The target is a bacterial DUF1540 domain-containing protein, possibly just one domain of it, and the binder is a nanobody.

Target sequence: MQMSKVSKCDVTGCAYNTDNQCHAYAITIGNSGTPKCDTLCMASGKTDDTNSTAGVGACKTTSCKANKGFECTAPEITVGFQGNEADCLSFTPR

Starting nanobody: QVQLQESGGGLVQAGGSLKLSCTASGLTSSIAAMGWFRQIARKKREFVASIMSSSGSTNYLDSVKGRFIISRDDAKNTLYLQMNSLKPEDTAVYYCAALVANYDKKYNTGELYWGQGTQVTVSS

The site combines target loops (Lys8, Asp10 to Cys14, Lys36, Leu40, Met42 to Ser44, Asn84, Leu89) with strand residues Gly80, Phe81 and Glu85. The nanobody meets it mainly through its CDR1 and CDR3 loops and framework, numbered here sequentially along the chain. Every structure, and every verdict on whether binding rises, falls or holds, is computed rather than measured. All edits are to the nanobody.

## Step 1: position 29

Changing serine 29 to phenylalanine leaves predicted affinity about level. In CDR1, Ser29 only grazes the target's Asn84, and the ring finds no steady partner. Some CDR3 contacts with the target's Phe81 and Asp10 drop away without evident cost. The starting design stays.

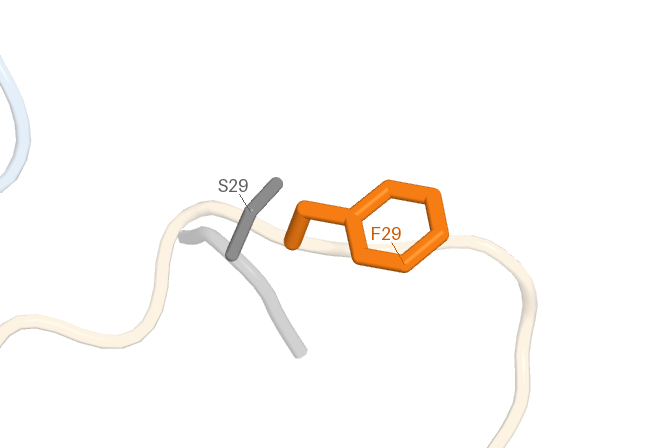
Serine 29 to phenylalanine, with no target residue near enough to draw; close-ups show old side chains gray, new ones orange and target residues blue. In every panel, a dashed line is a polar contact in that particular model; some don't hold up in repeat predictions, and the text doesn't count them.

## Step 2: positions 53 and 99

Serine 53 to threonine, with leucine 99 to tyrosine, underperforms in silico and is dropped. Ser53 in CDR2 hardly reaches the target, but Leu99 in CDR3 rests against its Val11, Gly13, Leu40 and Phe81. The variant has no reliable pose. Tyrosine may be too bulky and polar for this greasy patch, though the edits are not separated.

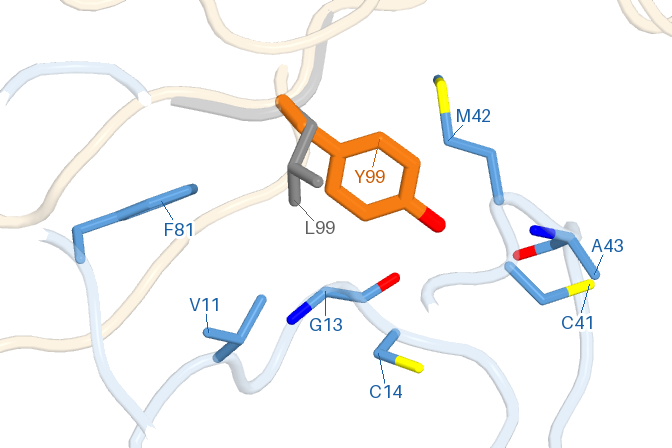
Leucine 99 to tyrosine, overlaid on the earlier pose, near target Val11, Gly13, Met42 and Phe81.

## Step 3: positions 31 and 99

Isoleucine 31 to valine and leucine 99 to isoleucine together come out ahead in the prediction, and both are carried forward. Ile99 lies against the target's Gly13 and Met42. In CDR1, Val31 loses the backbone hydrogen bond to target Asn84 in this model, while neighboring Ser30 gains contact with Phe81 and Asn84. Reshaped hydrophobic side chains may seat the loops better, but neither edit can take sole credit.

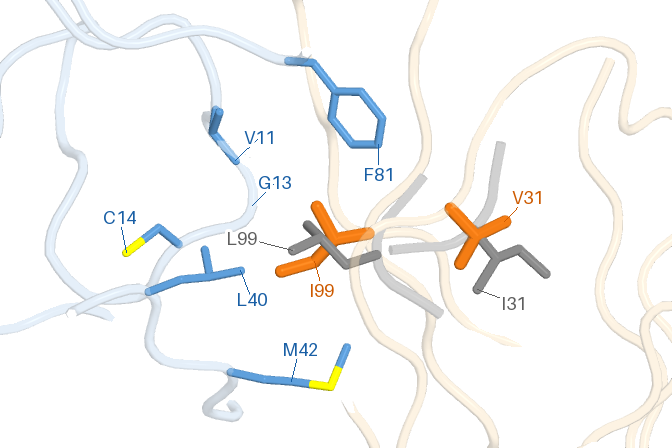
Leucine 99 to isoleucine and isoleucine 31 to valine, with target Gly13, Leu40, Met42 and Phe81.

## Step 4: positions 99 and 108

With isoleucine 99 to valine and asparagine 108 to serine, predicted affinity is far lower, so neither is kept. Asn108 in CDR3 lies against the target's Gly80 and Leu89 and hydrogen-bonds to the Phe81 backbone through both its side chain and its own backbone. No dependable pose remains. Both replacements are shorter and may fail to reach their partners.

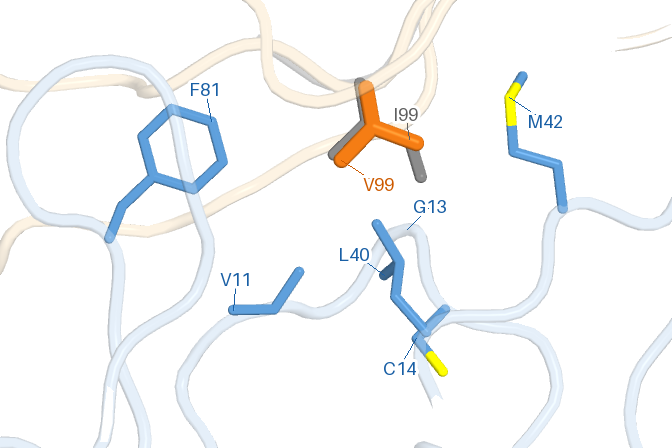
Isoleucine 99 to valine, beside target Val11, Gly13, Leu40 and Met42.

## Step 5: positions 30 and 103

Serine 30 to arginine plus tyrosine 103 to phenylalanine is expected to help, and the pair joins the best design so far. Arg30 keeps contact with the target's Phe81 but gives up serine's contact with Asn84 and hydrogen bond to the Gly83 backbone. CDR3 position 103 has no steady partner before or after. The contacts do not explain the gain.

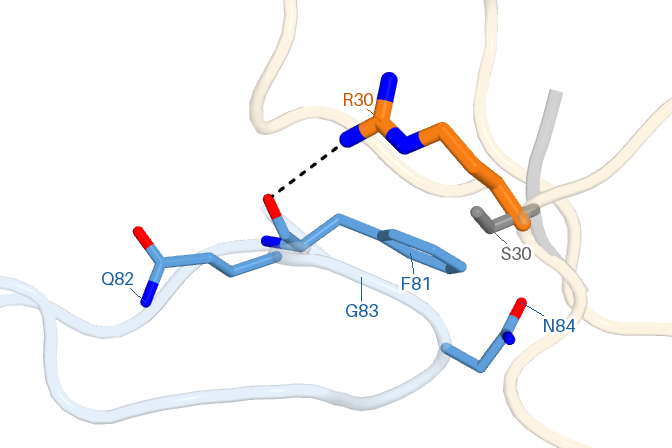
Serine 30 to arginine, beside target Phe81, Gly83 and Asn84.

## Step 6: positions 100 and 110

Valine 100 to alanine with glycine 110 to alanine falls far behind in the prediction and is set aside. Both lie in CDR3, where position 100 loses a faint touch on target Phe81. Ala110 retains glycine's backbone hydrogen bonds to target Asp10, Thr12 and Gly13, and adds contact with Val11 and Phe81. Elsewhere, Ile99 leaves Gly13, Ser54 leaves Glu85, and Val31 loses a regained bond to Asn84. The added methyl may shift the whole nanobody.

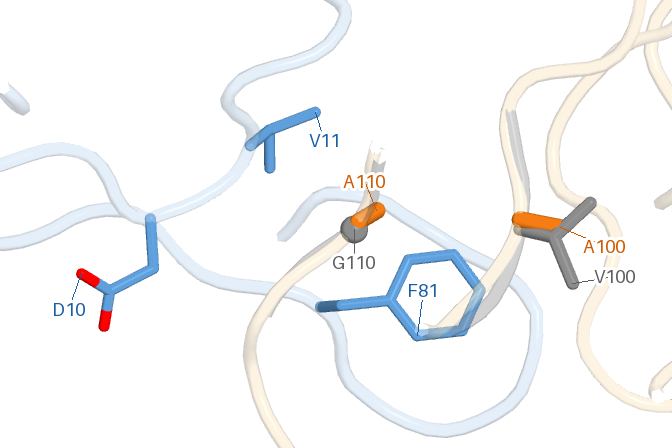
Glycine 110 to alanine and valine 100 to alanine, with target Asp10, Val11 and Phe81.

## Step 7: position 110

On its own, glycine 110 to alanine is expected to hurt badly, and glycine stays. The variant cannot be placed with confidence. Backbone pairing with the target's Asp10 to Gly13 loop needs a close approach, which in this design may leave little room for a methyl group.

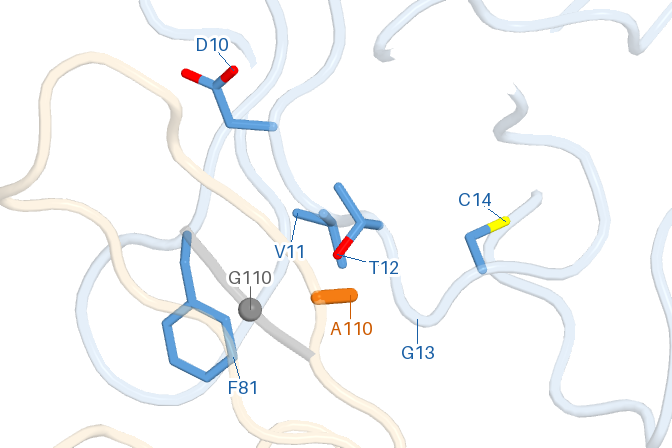
Glycine 110 to alanine, overlaid on the earlier pose, with target Asp10 to Cys14 and Phe81.

## Step 8: position 99

Isoleucine 99 to threonine underperforms by a wide margin in silico and is discarded. Ile99 sits against the target's Gly13, Leu40 and Met42, whereas the threonine variant has no trustworthy pose. Threonine keeps the branching but is smaller and carries a hydroxyl, which suggests that this patch needs nonpolar bulk.

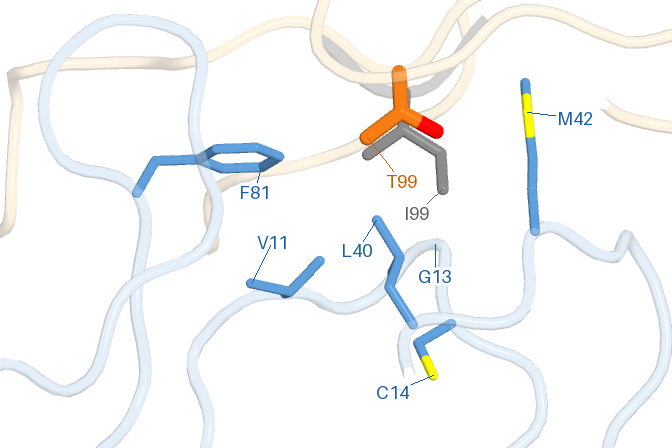
Isoleucine 99 to threonine, near target Gly13, Leu40, Met42 and Phe81.

## Step 9: positions 107 and 110

Predicted affinity is much lower for tyrosine 107 to isoleucine with glycine 110 to alanine, and both are dropped. Tyr107 in CDR3 only brushes the target's Phe81, and the variant yields no reliable pose. The alanine alone already has this effect, so little can be learned about the isoleucine.

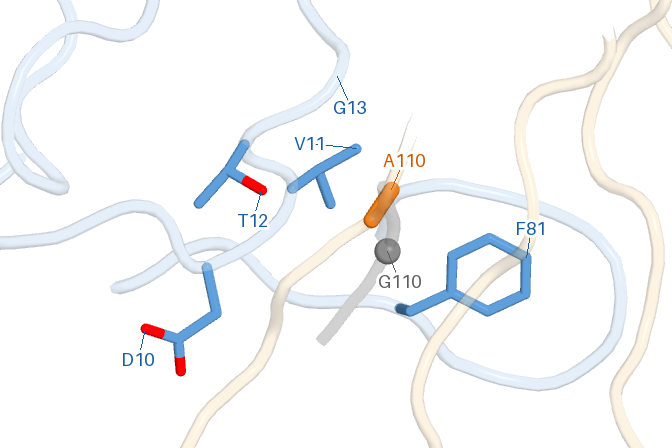
Glycine 110 to alanine, superposed on the earlier pose, near target Asp10 to Gly13 and Phe81.

## Step 10: positions 29 and 107

Serine 29 to arginine and tyrosine 107 to phenylalanine come out far behind in the prediction, leaving the best design so far unchanged. Arg29 gains a faint touch on the target's Asn84, and position 107 swaps a light contact with Phe81 for one with Asp10. Such marginal changes do not account for so large a drop.

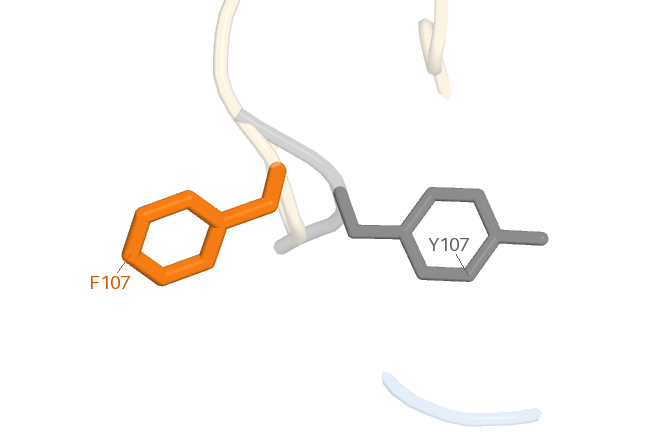
Tyrosine 107 to phenylalanine, with no target residue within drawing range.

## Step 11: position 100

Valine 100 to alanine, made alone, outperforms the best design so far in silico and is kept. Either side chain just skims the target's Phe81, and the nanobody's Ala33 and Ser54 lose contact with Met42 and Glu85, so the benefit may lie in how CDR3 settles. The result points to Ala110 as the likely trouble in step 6.

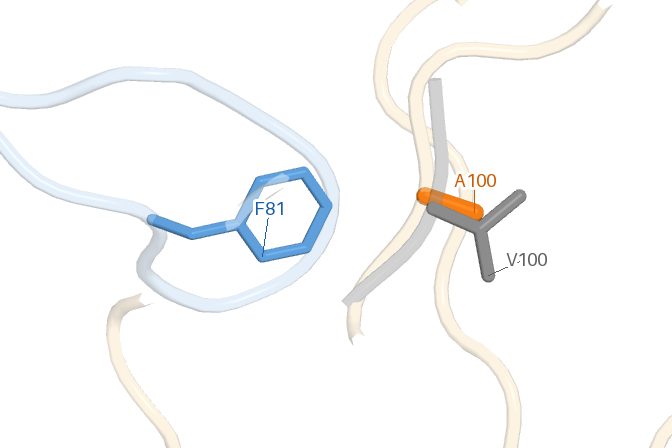
Valine 100 to alanine, next to target Phe81.

## Step 12: positions 29, 30 and 110

Predicted affinity is higher with serine 29 to phenylalanine, arginine 30 to aspartate and glycine 110 to alanine, and all three carry forward. Phe29 has no steady partner, and Asp30 rests on the target's Phe81 as arginine did. Ala110 keeps its backbone bonds and adds contact with Phe81, while target Glu85 regains Ser54 and loses Ala32.

This variant differs from that of step 6 only at positions 29 and 30. The CDR1 edits therefore seem to make the alanine acceptable, perhaps by adjusting the nanobody's approach, although the contacts do not show how.

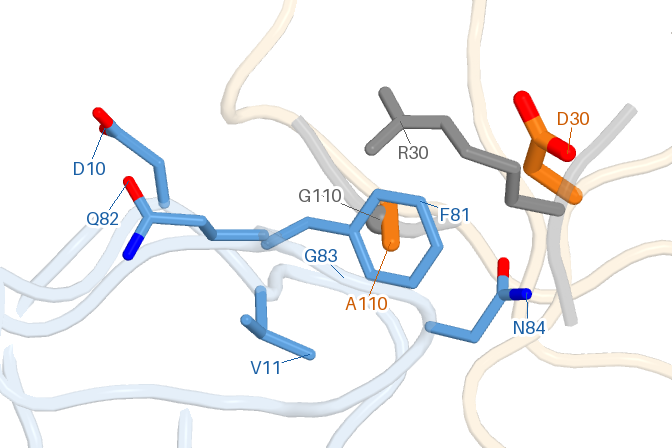
Glycine 110 to alanine and arginine 30 to aspartate, with target Asp10, Val11, Phe81 and Asn84.

## Step 13: position 110

Alanine 110 to leucine is expected to hurt severely, so alanine remains. Leu110 holds the backbone bonds and touches the target's Val11 as well as Phe81, but Val31 loses its bond to Asn84 and Ala101 leaves Phe81. The larger side chain probably pries neighboring contacts apart.

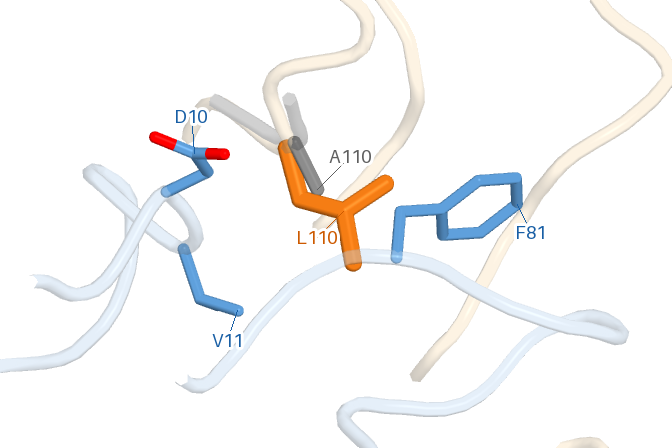
Alanine 110 to leucine, against target Asp10, Val11 and Phe81.

## Step 14: positions 109, 110 and 112

Threonine 109 to aspartate, alanine 110 to glycine and leucine 112 to glutamine together underperform sharply in silico and are not adopted. In CDR3, Thr109 lightly touches the target's Asp10, Thr12 and Phe81, and Leu112 its Gly13, Met42 and Ala43. The variant's pose is uncertain. Asp109 might repel Asp10, and glutamine may suit a nonpolar surface poorly, but no single cause is isolated.

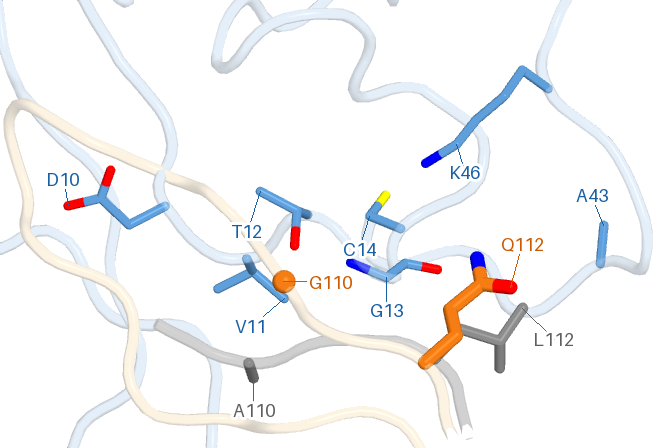
Alanine 110 to glycine and leucine 112 to glutamine, overlaid on the earlier pose, near target Asp10 to Cys14 and Ala43.

## Step 15: positions 108 and 109

Asparagine 108 to tryptophan with threonine 109 to phenylalanine lands far behind in the prediction, and neither is retained. No convincing pose emerges. Tryptophan removes the amide that bonds to the target's Phe81 backbone, and two large rings may crowd the stretch leading into position 110.

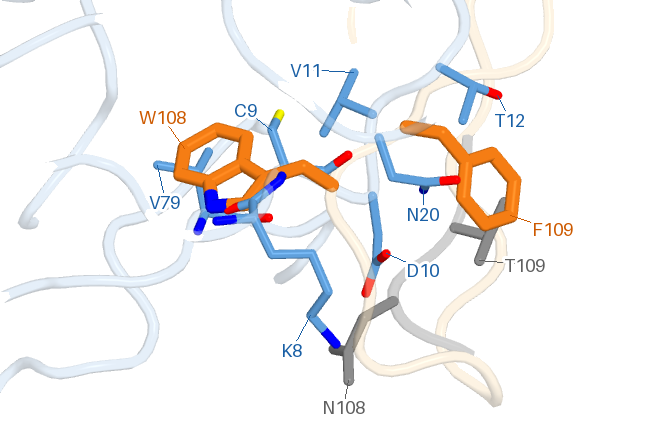
Asparagine 108 to tryptophan and threonine 109 to phenylalanine, superposed on the earlier pose, near target Lys8 to Thr12 and Val79.

## Step 16: positions 31, 35 and 111

For valine 31 to threonine, glycine 35 to glutamine and glutamate 111 to methionine, predicted affinity is far lower, and the edits are dropped. Val31 bonds through its backbone to the target's Asn84, Gly35 in CDR1 grazes Met42, and Glu111 in CDR3 skims Thr12 and Gly13. The variant has no reliable pose. Glutamine may not fit where glycine sat, but any of the edits could be responsible.

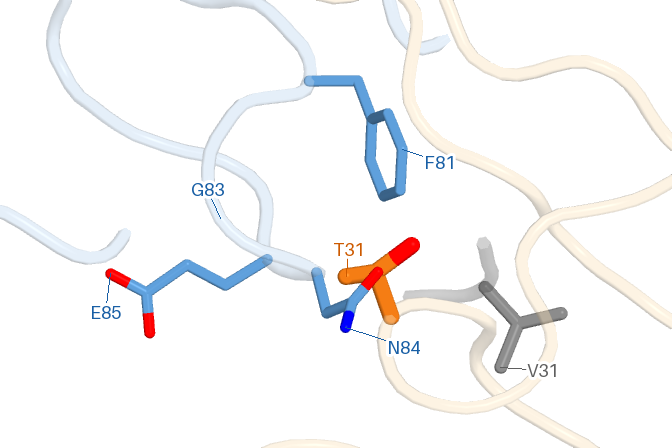
Valine 31 to threonine, overlaid on the earlier pose, with target Phe81, Gly83, Asn84 and Glu85.

## The design and its site

The best overall is the design from step 12, with Phe29, Asp30, Val31, Ile99, Ala100, Phe103 and Ala110. It comes out far ahead of the start in the prediction, with a confidently modelled interface.

Final nanobody: QVQLQESGGGLVQAGGSLKLSCTASGLTFDVAAMGWFRQIARKKREFVASIMSSSGSTNYLDSVKGRFIISRDDAKNTLYLQMNSLKPEDTAVYYCAAIAANFDKKYNTAELYWGQGTQVTVSS

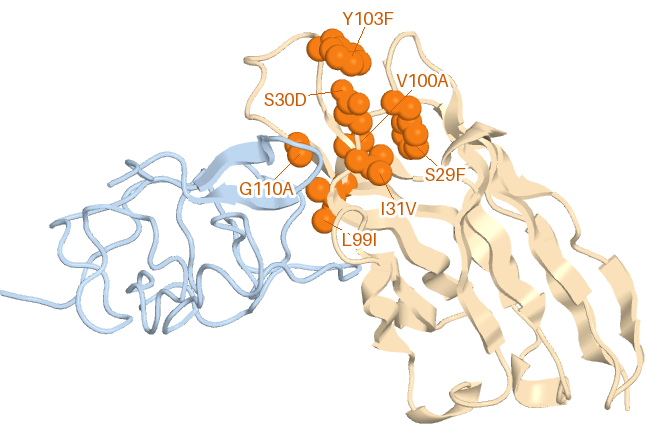
The final complex, with the target pale blue, the nanobody pale orange and side chains that differ from the start as orange spheres.

The predictions favor a binder that surrounds the target's Phe81 with compact side chains, here Asp30, Ala32, Ala101 and Ala110, and pairs backbone to backbone with Asp10, Thr12 and Gly13. Position 110 makes that pairing and should stay small: glycine, or alanine alongside the final CDR1 residues. Position 99 favors isoleucine or leucine against the patch around target Gly13, Leu40 and Met42, and position 100 favors alanine over valine. Asn108 is worth keeping for its bonds to the Phe81 backbone, although it is never edited alone.

Around this core, the nanobody's Val31 bonds to Asn84, Ser54 bonds to Glu85, and Lys106 forms a salt bridge with Asp10 despite the nearby like charge of Lys8. Framework residues Phe37, Arg45 and Trp114 cover the target's Met42 to Ser44, and their tolerance for change is untested.

The predictions argue against a small polar residue at 99, bulk at 110 and, less certainly, large rings at 108 and 109. An edit near the paired backbone is best judged together with the rest of the design, since the same alanine can accompany either a large predicted loss or a gain.